Side-chain changes in a minibinder against a Sphingomonas GAF domain

The binder covered a patch of short helices and loops on a GAF domain-containing protein from Sphingomonas. This surface offered exposed nonpolar side chains, accessible backbone groups and a positively charged arginine.

Target sequence: MPHHDIPGRHERLAQAIGLLDSASGRDDATAILRDHARAIADADGITVVLREGMEVFYAAEDAISPLWTGQRFPVERCISGLAIMAGEPILIPDIRNDPRVPLNAYLATFVASMAAFPIGRTAALGAYWRQSGAVDLEAVGLMTRLAAAAARIFDPSAPPARKAG

Starting binder, 73 residues: GVRELIRKMKRILSMGEGEYSREELERVMEEYLEKVKVVESIDDIPPEERELYKELWDLHLEFLERRARMLRR

Predicted structure:
């Protein structure tokens, strides 16, 4: 039994989903994701990324050191953009060995591994770890559910996501 | 080059945290950023230099931690 009562990741996810269900717009939802997603992923950082045509905008973050808030990148030249275009999560166990990674943007940061989760077709959540191999299946599942809950706000005209068979 | 920068970084990290200034630390970090800004993909690094670049990256992570501690003071 743990020494102190720390809310579990599933409890934190349920709380965040409840807040998203009552959110009053994209700015409110962005703040909810910023404030809750890092603990759910057990990550060293998270980003909320918005698609703006052929670019993405890094709208918010919660991380142990600065990432890319306020910056824009071509949608096809960042992992979060690729996840939006693919419509499915992208997992990168080691950013130093994946040719999709724009290393010049990552080598200034703490990031060694990451995952990106599309929020409908208009946004993404990024999760980042300072150790390679830190992305786990529980984090992927929880973040996928969080992104699905957020999609009702960020992409309300899209059909609900369906699980592939 | 990269070996000279690694030597500079190791020298700073071998010192006590009161033995160098935040400005000195950040100057070396700026050299690091200039060195890596041209690396757009792992494919831009010759295979024989990849271990050297991994050492450079690990040292930079230690610099990030040193700077974070200085900012809390």
């Amino acid at each position: 039994m743990p020494h102190h009562d720390i809310p579990g990741r599933h409890e934190r996810l349920a709380q965040a989903i409840g807040l998203l269900d009552s959110a009053s717009g994209r700015d409110d939802a962005t703040a909810i994701l910023r404030d809750h997603a890092r603990a759910i992923a057990d990550a060293d950082g998270i980003t909320v990324v918005l698609r703006e045509g052929m670019e993405v905008f890094y709208a918010a973050e919660d991380a142990i050191s600065p990432l890319w808030t306020g910056q824009r990148f071509p949608v096809e030249r960042c992992i979060s953009g690729l996840a939006i275009m693919a419509g499915e999560p992208i997992l990168i166990p080691d950013i130093r060995n994946d040719p999709r990674v724009p290393l010049n943007a990552y080598l200034a940061t703490f990031v060694a591994s990451m995952a990106a989760f599309p929020i409908g077709r208009t946004a993404a959540l990024g999760a980042y770890w300072r150790q390679s191999g830190a992305v786990d299946l529980e984090a992927v599942g929880l973040m996928t559910r969080l992104a699905a809950a957020a999609a009702r706000i960020f992409d309300p005209s899209a059909p609900p996501a369906r699980k592939a068979g | 080059g990269v070996r000279e920068l690694i030597r500079k970084m190791k020298r700073i990290l071998s010192m006590g945290e009161g033995e160098y200034s935040r400005e000195e630390l950040e100057r070396v970090m700026e050299e690091y950023l200039e060195k890596v800004k041209v690396v757009e993909s792992i494919d831009d690094i010759p295979p024989e230099e990849r271990e050297l670049y991994k050492e450079l990256w690990d040292l930079h992570l230690e610099f990030l931690e040193r700077r974070a501690r200085m900012l809390r003071r």

Binder helix 2 laid Y32 and V36 against target L107, and L33 against target A108. In the following loop, binder V39 and E40 made backbone hydrogen bonds with target N104 and L103. Helix 3 supplied W57, H60, L61 and L64, along with a salt bridge from D58 to target R96.

All structures and binding outcomes here were computed, and none was measured. Each trial was built on the best design so far, called the reference, and compared with it. Substitutions always refer to the binder.

Trial 1. Against the target, the L61F/E65K variant was predicted to perform worse than the reference. In helix 3, L61 had rested on target F110, while E65 had grazed target R130. The variant could not be placed reliably, so its contacts were unknown. Phenylalanine may have crowded F110, and lysine may have been repelled by R130, but the two effects could not be separated.

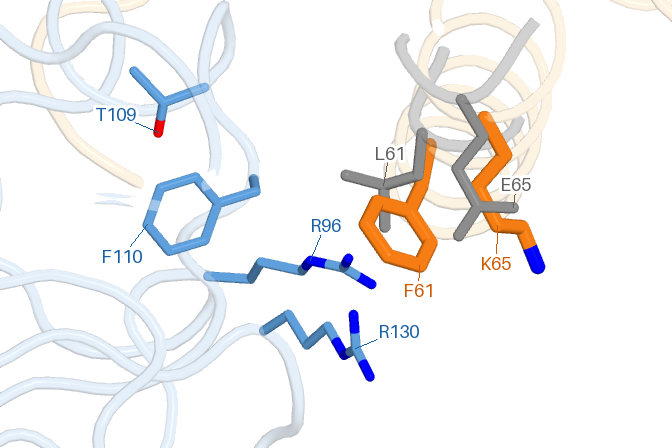
L61F/E65K near target R96, T109, F110 and R130, with old side chains in gray, new ones in orange and target residues in blue. Throughout, dashed lines are the polar contacts of just the one model drawn; the text counts only contacts that most of the models share.

Trial 2. Carrying S41N/W57V/L64M, the binder formed a weaker predicted interaction than the reference. Loop residue S41 had been at the margin of the interface, whereas W57 had spanned target R96, L103 and L107, and L64 had met target F110. No dependable binding arrangement emerged. Valine has neither the reach nor the hydrogen-bonding ability of tryptophan, which was one possible cause among the three changes.

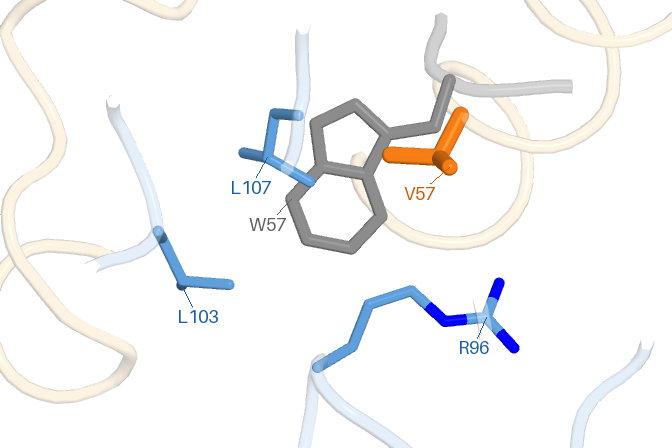
W57V beside target R96, L103 and L107.

Trial 3. The modeled complex suggested that H60Y left binding about the same as in the reference. Histidine in helix 3 had lain against target A108, and tyrosine did likewise. Either flat ring could apparently cover the small methyl group of alanine. The substitution was not kept.

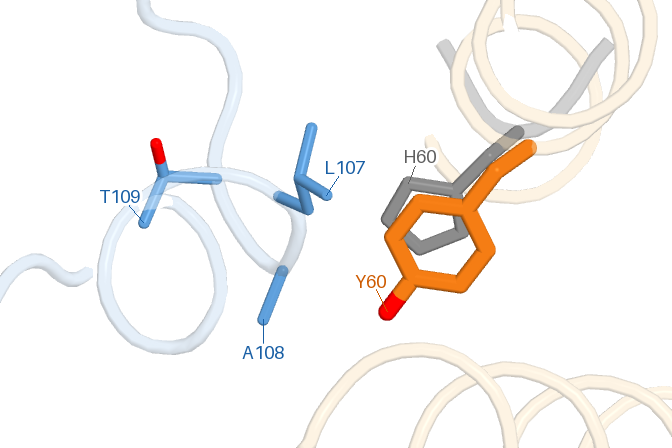
H60Y beside target L107, A108 and T109.

Trial 4. Three substitutions were made together, V36M/K37H/L64V, and the predicted outcome was a large decline. V36 had contacted target L107, K37 had brushed target N104, and L64 had leaned on target F110. The variant's position on the target was uncertain. Lengthening one nonpolar side chain while shortening another may have spoiled the fit of both helices.

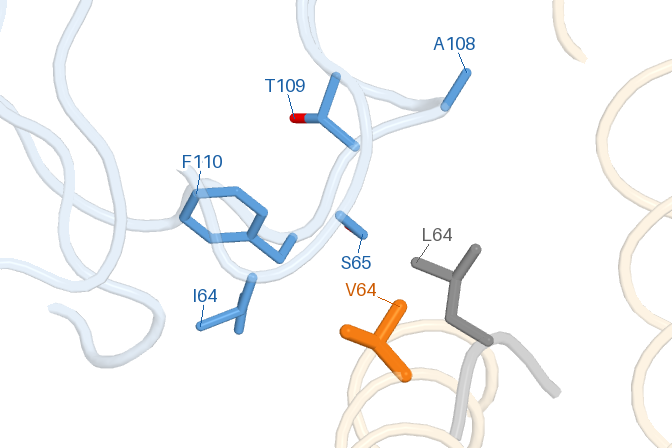
L64V near target S65, A108, T109 and F110.

Trial 5. The L33M/E40Q/L64F variant was predicted to perform worse than the reference and had no reliable bound model. L33 had covered target A108, and L64 had contacted target F110. E40 had bonded to target L103 through its backbone, which glutamine could in principle also do. The nonpolar replacements were thus the likelier causes, although this trial isolated neither.

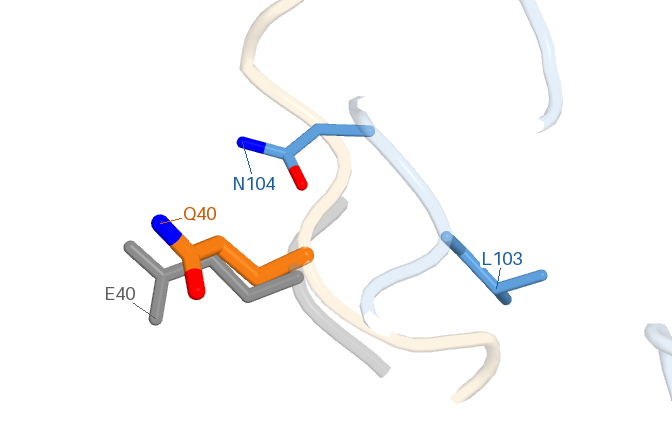
E40Q beside target L103 and N104.

Trial 6. With L64N alone, the binder's computed interaction was weaker than that of the reference. Leucine had given the ring of target F110 a hydrocarbon partner. Asparagine is similar in shape but polar, and probably suited that surface poorly. Its own contacts could not be established.

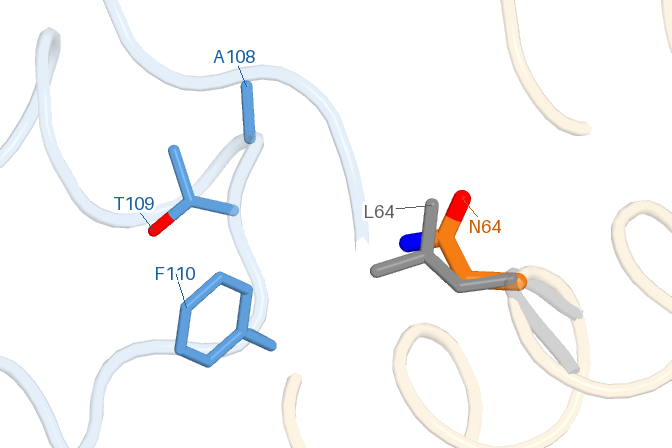
L64N, with the variant laid onto the earlier design's pose, near target A108, T109 and F110.

Trial 7. Modeling suggested that L64F by itself loosened binding. The contact between leucine and target F110 gave way to an uncertain placement of the binder. Since phenylalanine is also nonpolar, the position seemed to require a particular shape as well. This substitution could have accounted for the decline in trial 5.

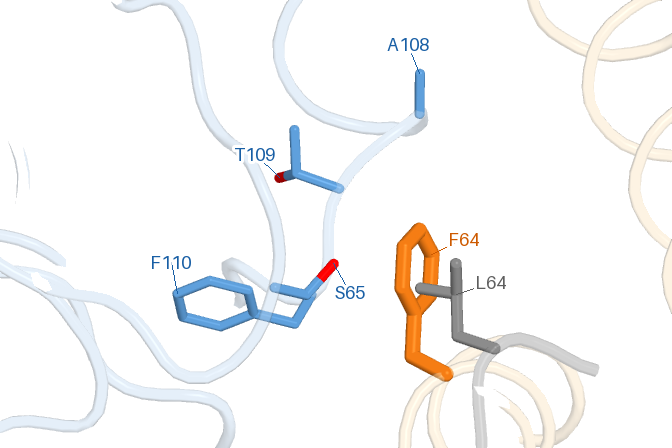
L64F near target S65, A108, T109 and F110.

Trial 8. The next substitution was L64H, and predicted binding declined. Histidine put a flat, polar ring where leucine had met target F110, and again no trustworthy complex resulted. Taken together, the single substitutions at position 64 pointed to a preference for leucine's branched, aliphatic side chain. The starting design remained the reference.

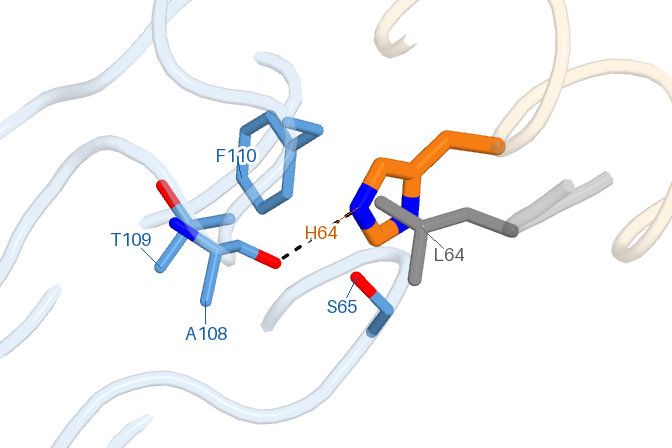
L64H near target S65, A108, T109 and F110.

Trial 9. The L33N/V36Y/D58Y variant was predicted to perform far worse than the reference. L33 and V36 had covered target A108 and L107, and D58 had paired with target R96. The substitutions added polarity at the first site, added bulk at the second and removed the charge at the third. Any of these could have mattered, and the model was too uncertain to tell.

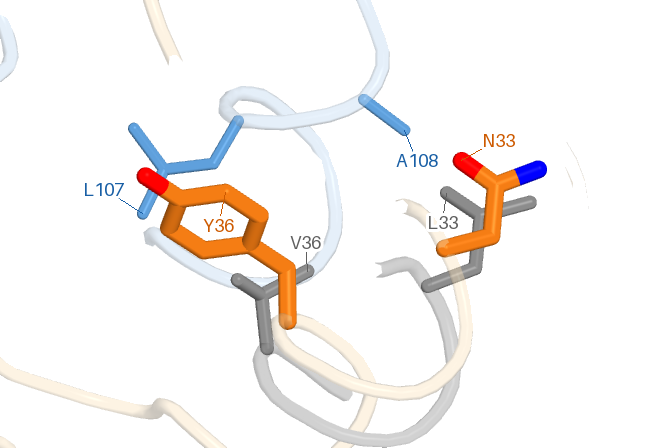
V36Y and L33N beside target L107 and A108.

Trial 10. Carrying Y32I/L33K/H60F, the binder had a much weaker predicted interaction, with no settled position on the target. Y32 had both covered target L107 and hydrogen-bonded to its backbone, a bond that an isoleucine side chain cannot make. L33 and H60 had flanked target A108, where lysine would bring a charge to a nonpolar spot. Since tyrosine had been tolerated at position 60, the helix 2 changes seemed the more probable causes.

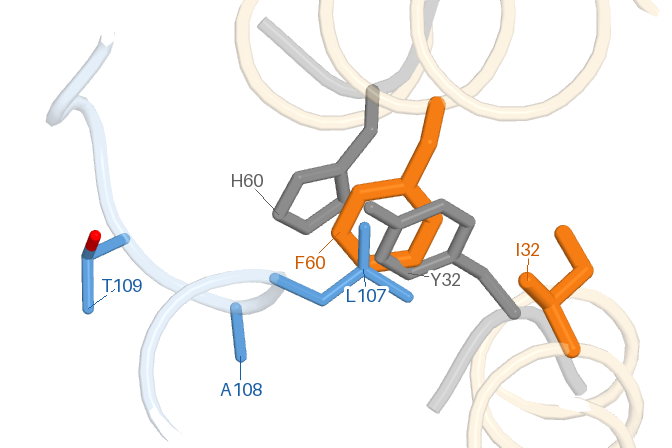
H60F and Y32I near target L107, A108 and T109.

Trial 11. The modeled complex suggested that W57H greatly tightened binding. Tryptophan had lain across target R96, L103 and L107. Histidine kept the L107 contact and made hydrogen bonds to R96 and to the backbone of target T109. Nearby, binder K54 now met R96, H60 bonded to the backbone of target A108, and L61 reached target R130.

The smaller ring, whose nitrogens can donate and accept hydrogen bonds, probably satisfied polar groups at this site and let helix 3 sit more closely. Small size alone seemed insufficient, given the valine variant of trial 2, although that carried other changes. W57H was carried forward in the new reference.

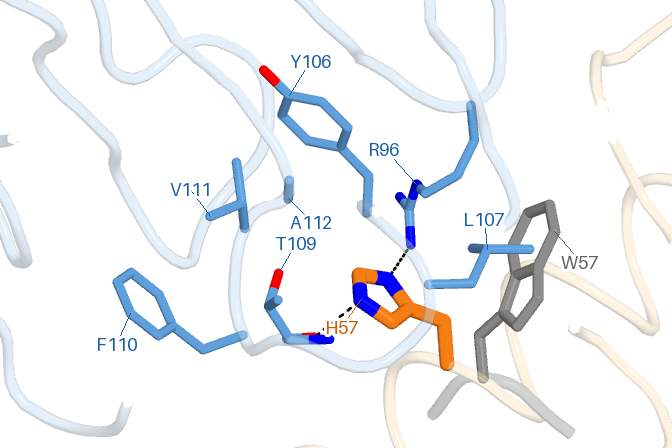
W57H among target R96, Y106, L107, T109 and F110.

Trial 12. The substitution K37S produced essentially no change in predicted binding. In the reference, this helix 2 residue had a backbone hydrogen bond to target N104, whereas serine only skimmed N104. Neither that bond nor the long lysine side chain appeared to contribute much. K37 was retained.

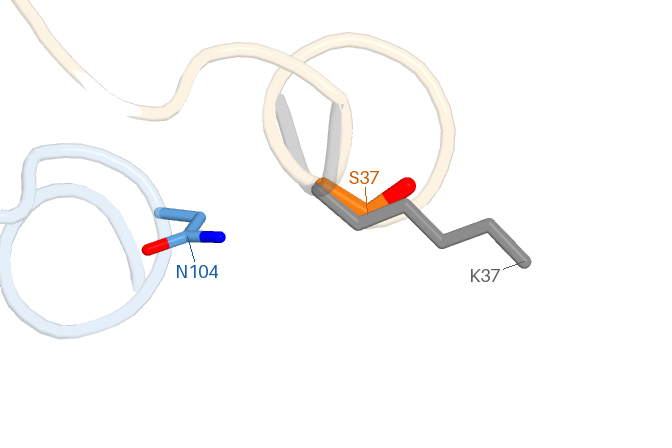
K37S beside target N104.

Trial 13. The V36F variant was predicted to perform far worse than the reference. Phenylalanine still contacted target L107, as valine had. Elsewhere, binder S41 gained a contact with target P99, while L61 lost its contact with target R130. These differences did not clearly explain so large a decline, but the ring may have shifted the binder. A need for a compact side chain would also fit the methionine and tyrosine variants of trials 4 and 9.

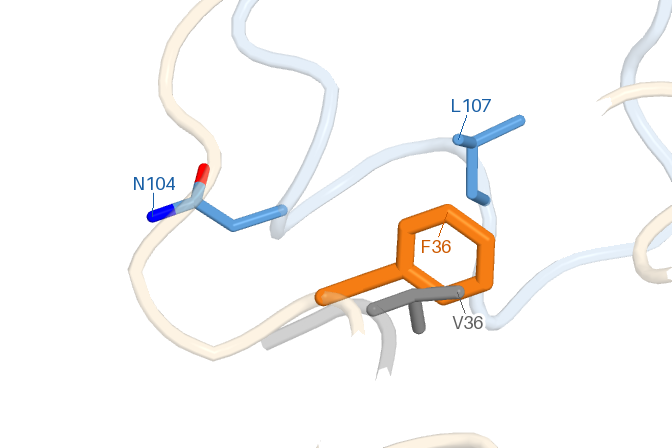
V36F beside target N104 and L107.

Trial 14. Carrying E40D, the binder formed a computed interaction that roughly matched that of the reference. Aspartate kept the loop's backbone bond with target L103 and added a hydrogen bond to target N104, while binder K54 gained a salt bridge with target D94. Exposed polar contacts compete with water, which may be why they brought no net gain. E40 was retained.

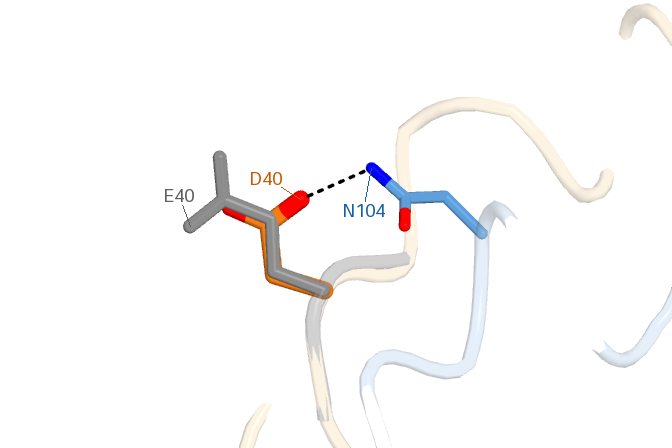
E40D beside target N104.

Trial 15. Modeling suggested that I42V/H60Y tightened binding relative to the reference. In the loop, I42 had touched target N97 and P99, and valine contacted R96 as well. Binder S41 also gained a hydrogen bond to the backbone of P99. Tyrosine at position 60 stayed against target A108 but lacked histidine's bond to its backbone.

The shorter valine may have let the loop settle closer. H60Y alone had been neutral in trial 3, but that was before W57H, so the gain could not be assigned to I42V with certainty. Both substitutions entered the new reference.

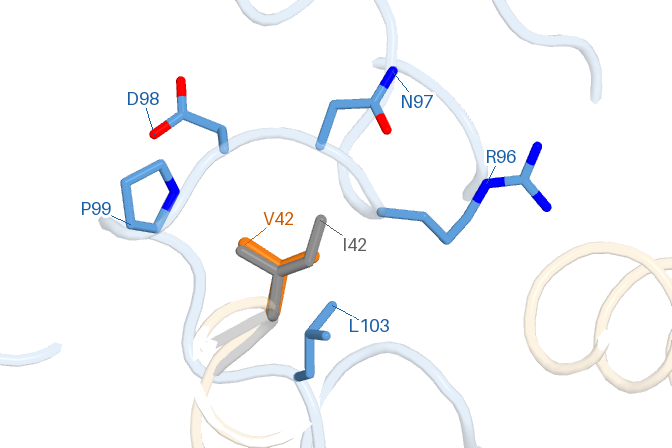
I42V near target R96, N97, D98, P99 and L103.

Trial 16. The binder received L33Y/I45T/D58Q, and the predicted outcome was a steep decline. Tyrosine preserved the contact of L33 with target A108, while threonine lost the slight contact of loop residue I45 with target L103. Glutamine reduced the D58 salt bridge with target R96 to a hydrogen bond. New contacts from binder H57 to R96 and from Y60 to the A108 backbone did not compensate. Losing the charge pair was a plausible cause, consistent with trial 9, but it was never tested alone.

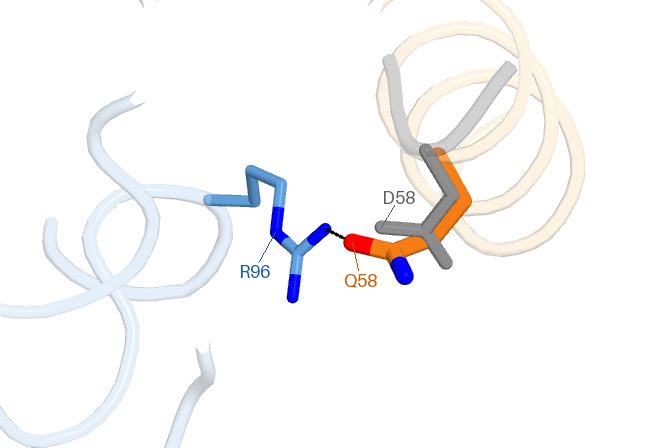
D58Q beside target R96.

Trial 17. The I12L/D43E/L61I variant was predicted to perform better than the reference. Position 12, in helix 1, had no lasting target contact before or after. In the loop, D43 had only grazed target P99, and the longer glutamate rested against it. Isoleucine at position 61 kept leucine's contact with target F110 but not with R130. Elsewhere, binder V39 gained a contact with target L107, L64 met target T109, and K54 made a backbone hydrogen bond with target R96. The gain may have come from a small reseating of the interface, and all three substitutions were carried forward.

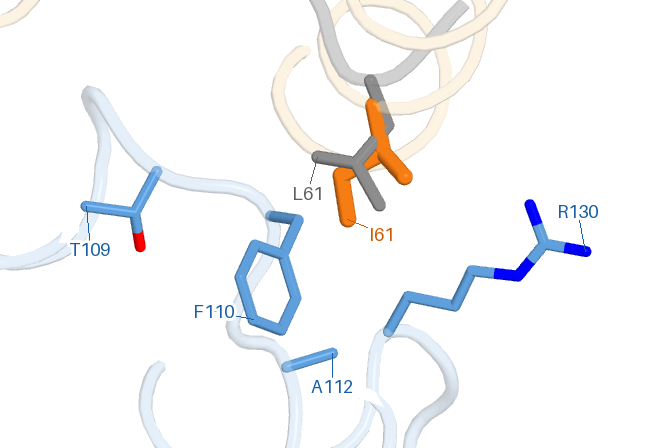
L61I near target T109, F110, A112 and R130.

Trial 18. Carrying L33N/H57F/L64E, the binder had a far weaker predicted interaction than the reference and could not be positioned with confidence. Phenylalanine could not reproduce the hydrogen bonds from H57 to target R96 and T109. Asparagine and glutamate put polar groups where leucines had covered target A108, T109 and F110. Each change seemed chemically mismatched to its site, though their separate effects were unknown.

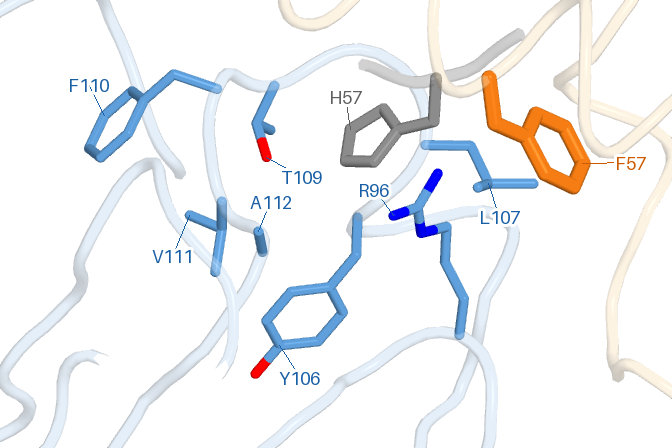
H57F among target R96, Y106, L107, T109 and F110.

The best design overall came from trial 17 and carried I12L/I42V/D43E/W57H/H60Y/L61I. It was predicted to bind far better than the starting design, with a confidently modeled interface that also included a salt bridge between binder E65 and target R130.

Final binder: GVRELIRKMKRLLSMGEGEYSREELERVMEEYLEKVKVVESVEDIPPEERELYKELHDLYIEFLERRARMLRR

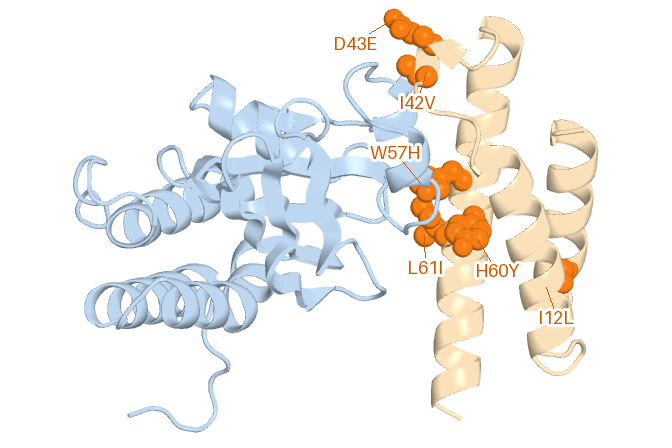
The final complex, with the target in pale blue, the binder in pale orange and the side chains that differ from the start as orange spheres.

The predictions favored a binder that combined close nonpolar packing with well-placed polar groups. The clearest preference was for histidine at binder position 57, bonding to target R96 and the T109 backbone, with acidic D58 alongside to pair with R96. Target L107 and A108 were covered by Y32, L33, compact V36 and a histidine or tyrosine ring at position 60. Target F110 was best met by branched aliphatic residues, with isoleucine or leucine at 61 and leucine at 64. The binder loop held target L103 and N104 through the backbone of V39 and E40, and in the best design it covered target P99 with V42 and E43.

The changes to avoid were a bulky ring at position 36 and polar or aromatic replacements at 64. On the weaker evidence of combined substitutions, the predictions also disfavored replacing Y32 or L33, putting a purely nonpolar side chain at 57 and removing the charge at 58.